The target is a BolA family transcriptional regulator from a Rickettsiales bacterium.

Target sequence: MLEKKRIEEILNISFAPSFLQVIDNSKDHEGHVGVKGNHGETHFYIKMNSDLFKQLNKVQMHQKVYTVLKEEFDRGLHAVQLDLN

Starting nanobody, numbered sequentially along the chain: QVQLVESGGGLVQPGGSLRLSCAASGFTISDYIMGWFRQDPGKEREFVAALRVSGGYSAYADSVKGRFTISRDNAKNTLYLQMNNPKPEDTAVYYCARLSDVFLVRDPDPYDYWGQGTQVTVSS

A model of the two together, with the target as the first chain:
């Protein structure tokens, strides 16, 4: 949960998104307490729209997000699923 | 010519307040992410706060969250750091800096222009 808020803060300041959704990748969003499949391996789904992506292709967008989240990967973030526009 | 000039440093009592200013020239701060860093002698520069000026998004080091506030006056092209309830460990030289086109807000390395710094001393 604290990692989710930190990721949101980082993405907001870096990309000023018009839309941002960050989901801790538990299998059931309403059942967060009951699903523990990936808590030892932190995984997030990120959907983000940003005007800063308008001149970038999808590979470049992904690279920017991975660069921005580098410190989080160093802290133990294992994977992100990205839906960038 | 890009220039950043900090002011407002000085001696402050614990629990008091102090406001630092950073007057920018040669560029428009609203086009950038601007940051405050601090440094003790012999140590590396430490992130304090940053602001994406146009959007108003801010980030803070955990050690200052809730006590310090980053803000700006776009008409004066000036960045501010309001330091409330300062502690002896906040004693440092404070630097204003402009982030280049890289998105690593908390890392001092991608900041391309720095002010000369202003000393803040919190009496113990």
């Amino acid at each position: 949960m604290l990692e989710k808020k930190r990721i949101e803060e980082i993405l907001n300041i870096s990309f000023a998104p018009s839309f941002l959704q960050v989901i801790d990748n538990s299998k059931d969003h309403e059942g967060h307490v009951g699903v523990k499949g990936n808590h030892g391996e932190t995984h997030f789904y990120i959907k983000m729209n940003s005007d800063l992506f308008k001149q970038l292709n999808k590979v470049q967008m992904h690279q920017k997000v991975y660069t921005v989240l580098k410190e989080e990967f160093d802290r133990g973030l294992h994977a992100v699923q990205l839906d960038l526009n | 010519q890009v220039q950043l000039v900090e002011s407002g440093g000085g001696l402050v009592q614990p629990g008091g307040s102090l406001r630092l200013s950073c007057a920018a020239s040669g560029f428009t701060i609203s086009d950038y992410i601007m940051g405050w860093f601090r440094q003790d002698p012999g140590k590396e520069r430490e992130f304090v706060a940053a602001l994406r000026v146009s959007g108003g998004y801010s980030a803070y080091a955990d050690s200052v969250k809730g006590r310090f506030t980053i803000s700006r006056d776009n008409a004066k092209n000036t960045l501010y750091l309001q330091m409330n309830n300062p502690k002896p460990e906040d004693t440092a030289v404070y630097y204003c800096a402009r982030l280049s086109d890289v998105f690593l807000v908390r890392d001092p390395d991608p900041y391309d222009y720095w002010g000369q710094g202003t000393q803040v001393t919190v009496s113990s």

Nothing here is measured in a laboratory: every structure and every outcome is a computed prediction.

The first step is Y57N, in the binder's CDR2, where the tyrosine rests against target residues N12, I13 and A16. Against the target, Y57N makes for a worse predicted binder, and the starting design remains the template, the best design so far. The variant has no reliably placed complex. Asparagine is small and polar, and probably covers the nonpolar I13 and A16 less well than an aromatic ring does.

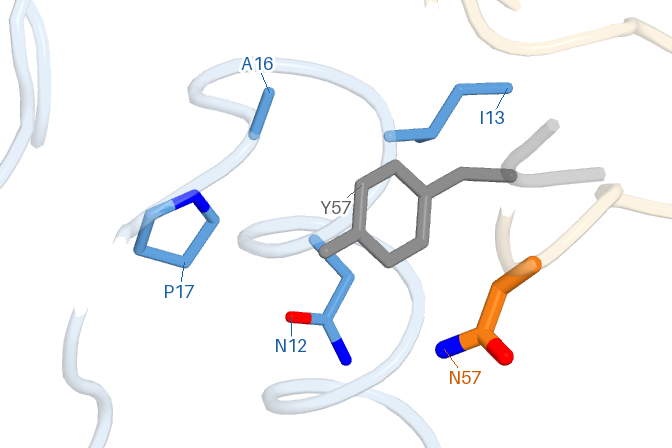
Y57N laid onto the template's pose beside target N12, I13, A16 and P17, with the old side chain gray, the new one orange and the target's residues blue. These views use one predicted model apiece and draw its polar contacts as dashes; the text counts only contacts that most of the models share.

The next step, Y57I, offers a branched hydrocarbon to the same three target residues. Given Y57I, the model expects binding that is greatly diminished. Again no dependable pose emerges. Hydrophobic character alone evidently cannot replace the tyrosine in this template, perhaps because isoleucine lacks its reach and flat face.

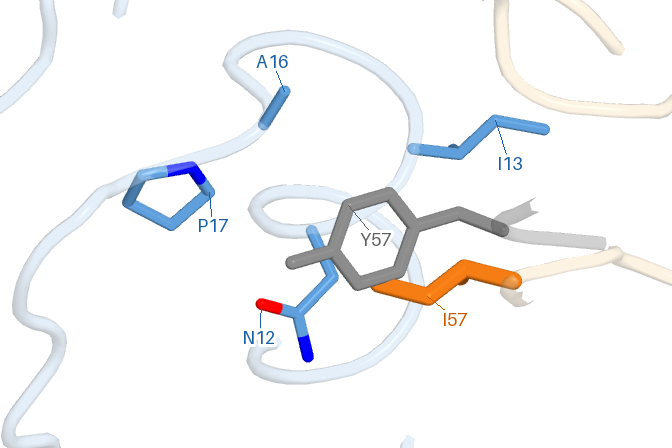
Y57I superposed on the template's pose, with target N12, I13, A16 and P17.

Y57L moves the branch one carbon farther out, still opposite the target's N12, I13 and A16. Edited this way, the binder is predicted to bind much less strongly, and its placement becomes uncertain. The starting interface may have too little support elsewhere to give up the ring.

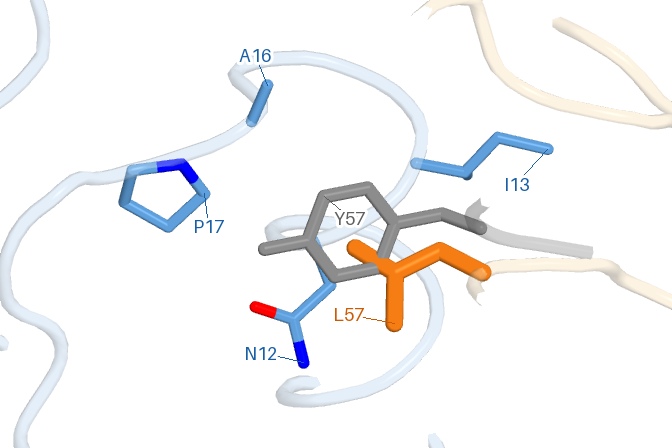
Y57L overlaid on the template's pose near target N12, I13, A16 and P17.

A59D changes a nearby CDR2 alanine that only grazes the target's E9 and I13. Should A59D be made, predicted recognition of the target deteriorates sharply. No trustworthy complex is found, but the neighborhood suggests a cause: the new carboxylate would face the like charge of E9 and the hydrocarbon of I13.

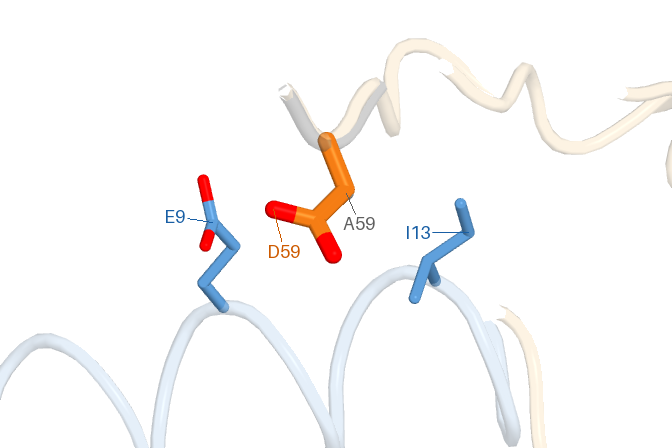
A59D placed in the template's pose, with target E9 and I13.

R52G removes a CDR2 side chain that hydrogen-bonds to the backbone of target I13 and S14 and lies against A16. The substitution makes for a far worse predicted binder, with no settled pose. Arginine is well suited to the exposed carbonyl oxygens at the end of a helix. Glycine presumably forfeits those bonds along with the packing.

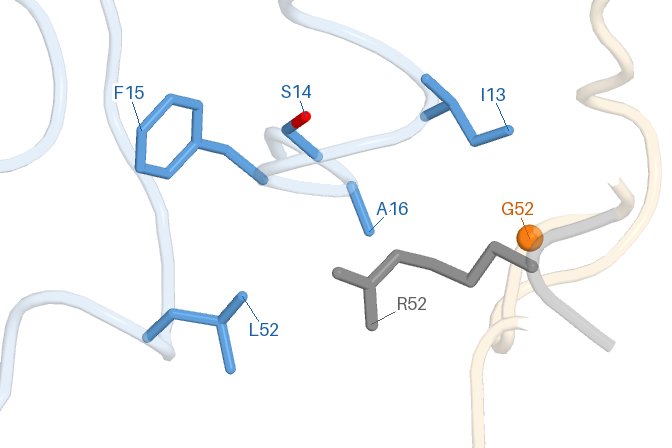
R52G laid onto the template's pose, with target I13, S14, F15, A16 and L52.

A59T returns to the alanine at the edge of target E9 and I13. Given A59T, the model expects essentially unaltered binding, so the template keeps its alanine. The threonine hydrogen-bonds to E9 and packs against both E9 and I13. There is evidently room for a larger residue, though the new bond may only repay the cost of taking polar groups out of water.

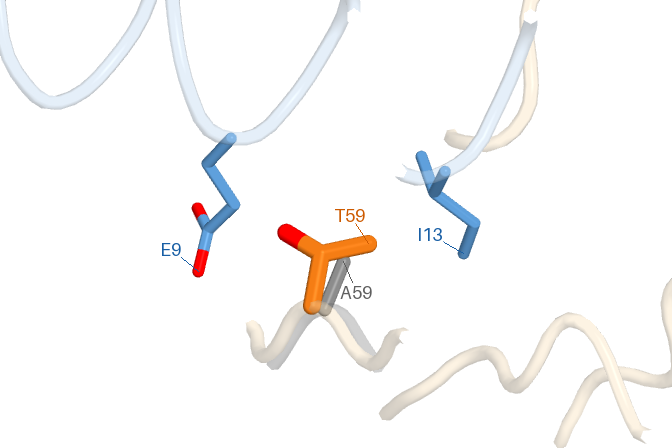
A59T beside target E9 and I13.

D101W puts a large aromatic residue into CDR3, in place of an aspartate that has no lasting contact with the target. With this substitution the binder is predicted to bind much less strongly. The variant cannot be positioned with confidence, and no lost target contact accounts for that. The aspartate may help shape the loop, or the indole may crowd it.

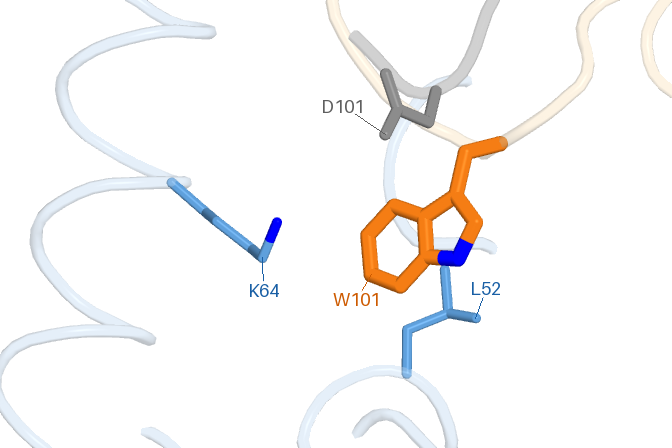
D101W with target L52 and K64.

Y57R trades the ring lying on target N12, I13 and A16 for a long, charged side chain. Should it be made, recognition is predicted to deteriorate severely, and the pose is again unresolved. Length does not seem to stand in for the ring, and these uncharged residues offer arginine no salt bridge.

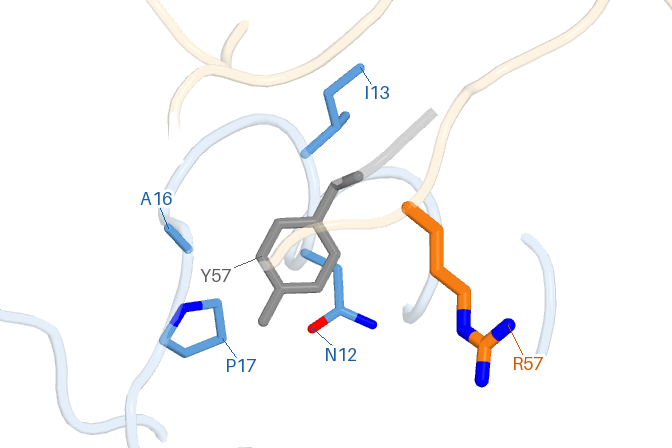
Y57R superposed on the template's pose, with target N12, I13, A16 and P17.

G55R adds a side chain to a CDR2 glycine that makes no steady contact with the target. Against the target, G55R makes for a better predicted binder, and the variant becomes the template. The arginine hydrogen-bonds to the backbone of target A16 and P17 and packs against A16. It plausibly extends the interface onto the loop that follows the helix held by the binder's R52.

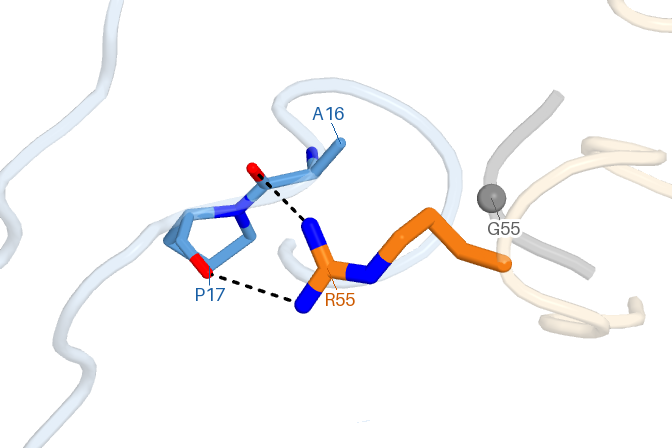
G55R next to target A16 and P17.

D107G strips the side chain from another CDR3 aspartate with no persistent target contact. Given D107G, the model expects severely diminished binding. No reliable pose remains, and the contacts do not explain the loss. Glycine here may loosen the stretch of loop that presents binder residues F103 to R106.

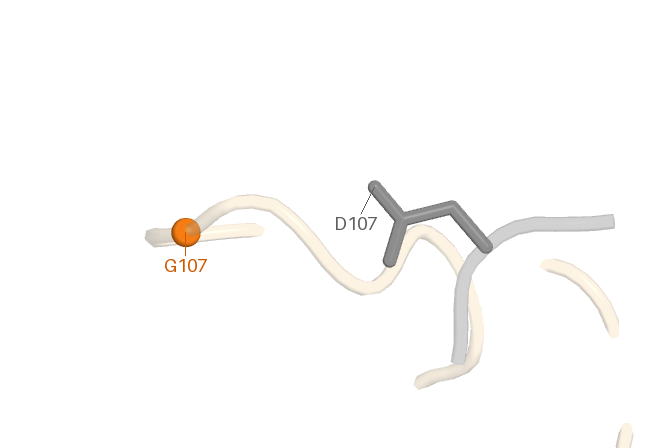
D107G laid onto the template's pose, with no target residue near enough to be drawn.

R52K keeps the positive charge of the arginine that bonds to the target backbone at I13 and S14 and touches A16. So edited, the binder is predicted to bind far less strongly, with no well-defined complex. Charge alone appears insufficient. Lysine ends in a single amino group, whereas arginine's flat guanidinium spreads its hydrogen-bond donors widely enough to span neighboring carbonyls.

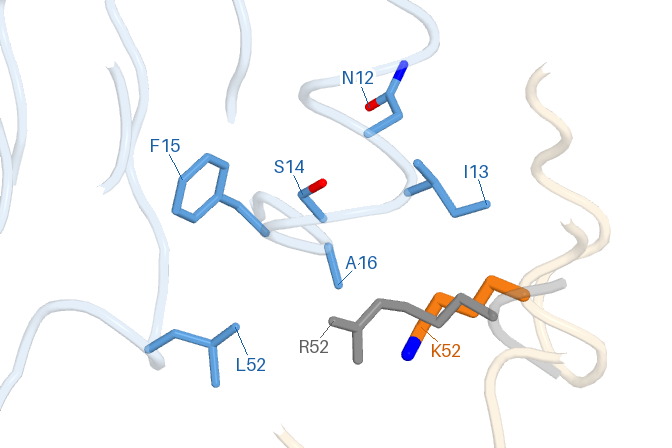
R52K among target N12, I13, S14, F15, A16 and L52.

F103Y adds a hydroxyl to the CDR3 ring that sits among target F15, L52, K64 and V68. Should F103Y be made, recognition is predicted to continue much as before, and phenylalanine stays in the template. Tyrosine keeps all four contacts, and its backbone hydrogen-bonds to target S14. The ring that both residues share probably does the work in this largely nonpolar site.

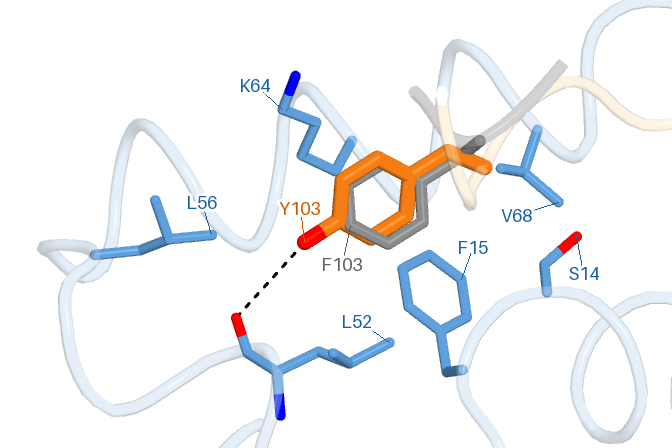
F103Y with target S14, F15, L52, L56, K64 and V68.

R52M substitutes a long, uncharged side chain for the arginine at target I13, S14 and A16. This makes for a much worse predicted binder, whose position on the target is uncertain. Methionine might pack on A16, but its side chain donates no hydrogen bonds. Together with the glycine and lysine results, this points to a need for the guanidinium itself.

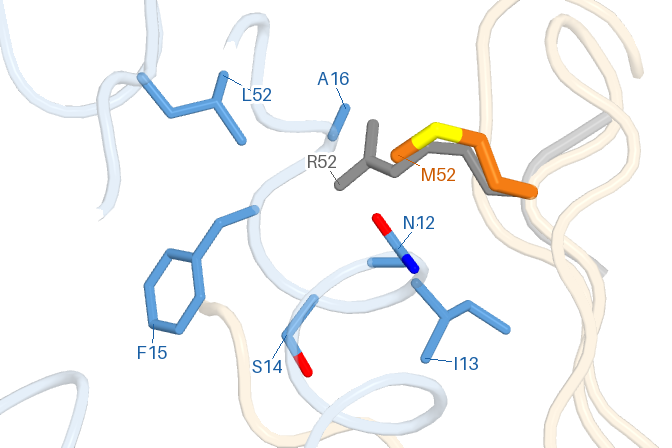
R52M among target N12, I13, S14, F15, A16 and L52.

Y57V shortens the tyrosine, which in the present template packs on target N12 and I13. Given Y57V, the model expects diminished binding, and the substitution is dropped. Valine still touches both residues, but the binder's I33, in CDR1, loses contact with target I13. Meanwhile the binder's A59 gains packing on target E9, and its R106 gains a salt bridge to the same glutamate. The interface seems to shift, and thinner coverage of I13 may outweigh these gains.

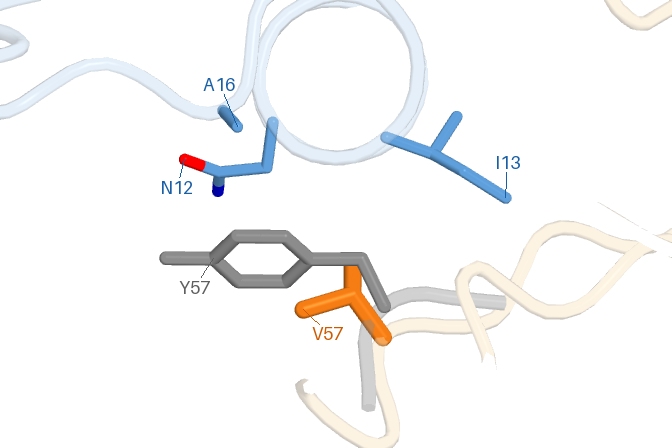
Y57V beside target N12, I13 and A16.

A59V enlarges the CDR2 alanine, which now packs on target I13. With this substitution the binder is predicted to bind much more strongly, and A59V joins G55R in the template. Valine packs against E9, I10 and I13 of the target helix. The binder's R106 also picks up packing on target I10 and E71 and a hydrogen bond to the backbone of V68. Valine likely fills a nonpolar gap and helps seat CDR3. Threonine has nearly the same shape, so a methyl seems to suit this spot better than a hydroxyl, although threonine was tried before G55R was present.

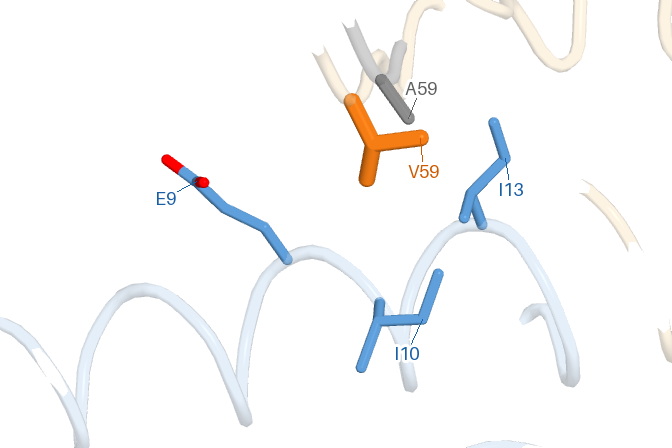
A59V against target E9, I10 and I13.

P110G replaces a rigid CDR3 proline, which has no steady target contact, with the most flexible residue. Should P110G be made, predicted recognition improves, and the substitution is carried forward. The glycine makes no steady contact either, but the binder's V105 now packs on target I10. The effect is presumably indirect, with a freer backbone letting the loop settle closer to the helix.

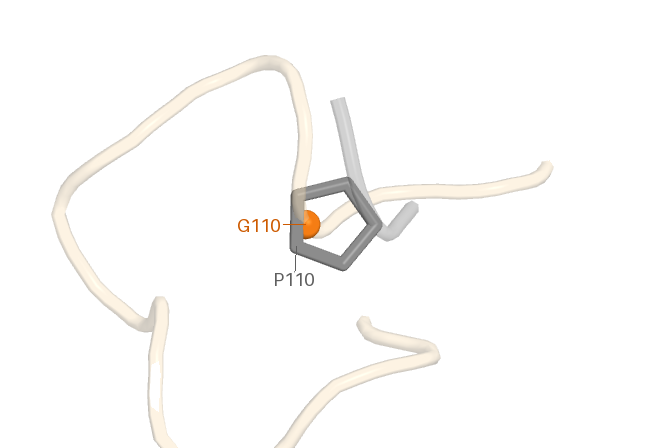
P110G, with no target residue close enough to be drawn.

R55K alters the arginine introduced earlier, which by now only brushes target A16 and P17. Against the target, R55K makes for a practically unchanged predicted binder, and the template retains arginine. Lysine forms no steady contact. The backbone bonds first seen with R55 appear to matter little once V59 and G110 are in place.

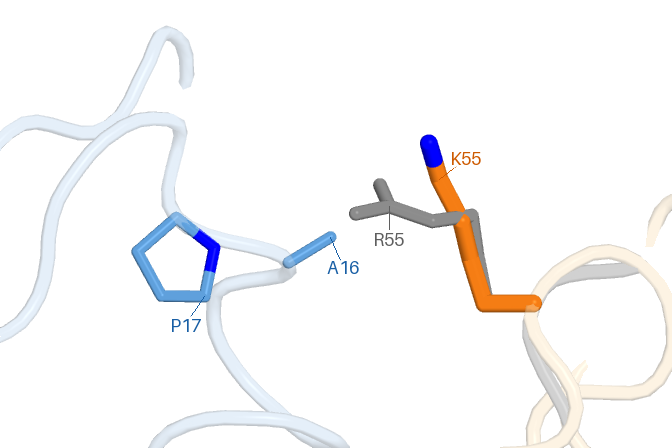
R55K near target A16 and P17.

Y57L is now tried on the template carrying G55R/A59V/P110G, where the tyrosine packs on target N12 and I13. Given Y57L, the model expects binding that is about the same, and tyrosine is kept. Leucine preserves both contacts. The same substitution was very costly in the starting design, so the strengthened interface probably depends less on the ring. Which of the three accepted substitutions confers this tolerance is not isolated.

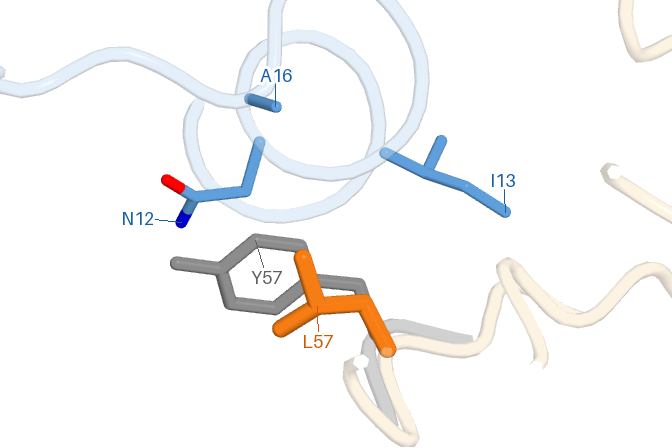
Y57L beside target N12, I13 and A16.

The best design overall is G55R/A59V/P110G, with a confidently modelled interface and far better predicted binding than the starting nanobody.

Final sequence: QVQLVESGGGLVQPGGSLRLSCAASGFTISDYIMGWFRQDPGKEREFVAALRVSRGYSVYADSVKGRFTISRDNAKNTLYLQMNNPKPEDTAVYYCARLSDVFLVRDPDGYDYWGQGTQVTVSS

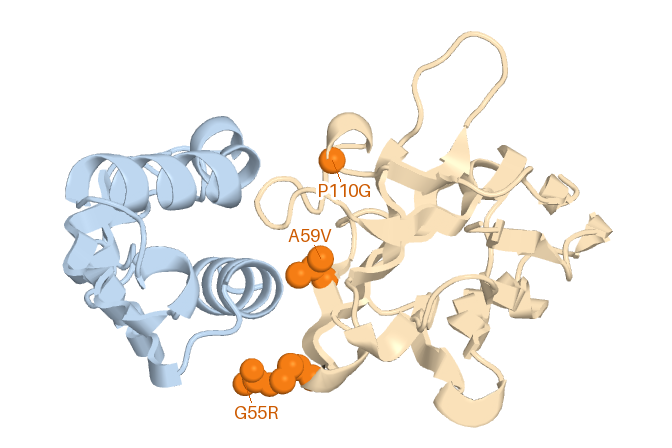
The whole final complex, with the target pale blue, the binder pale orange and the side chains that differ from the start as orange spheres.

The predictions favor a binder that surrounds the target's I13 and I10 with nonpolar side chains. The binder's I33, Y57, V59 and V105 all meet I13, and V59 and V105 also reach I10. Position 59 does best with a compact hydrophobic residue, valine giving the largest gain. Tyrosine is the safest choice at 57, where leucine is tolerated only in the improved design. At 103, either phenylalanine or tyrosine suits the site formed by target F15, L52, K64 and V68.

Among polar contacts, the predictions favor arginine at binder position 52, bonding to the target backbone at I13 and S14. At 55, arginine improves on glycine, and lysine serves equally in the final design. The modelled complex also has the binder's V102 backbone bonded to target S14, and salt bridges from binder D62 to target R6 and R75, from binder K65 to target E9, and from binder R106 to target E71 and E72, although R106 lies near the like charge of target R6. None of those four binder residues was substituted, so their individual worth is untested.

The predictions disfavor replacing R52, even with lysine, placing an acid at 59 opposite target E9, and putting asparagine, arginine, isoleucine or valine at 57 in the templates where these were tried. They also caution against treating CDR3 residues as free to change because they do not touch the target: glycine is favored at 110, but D101W and D107G both carry a heavy predicted cost.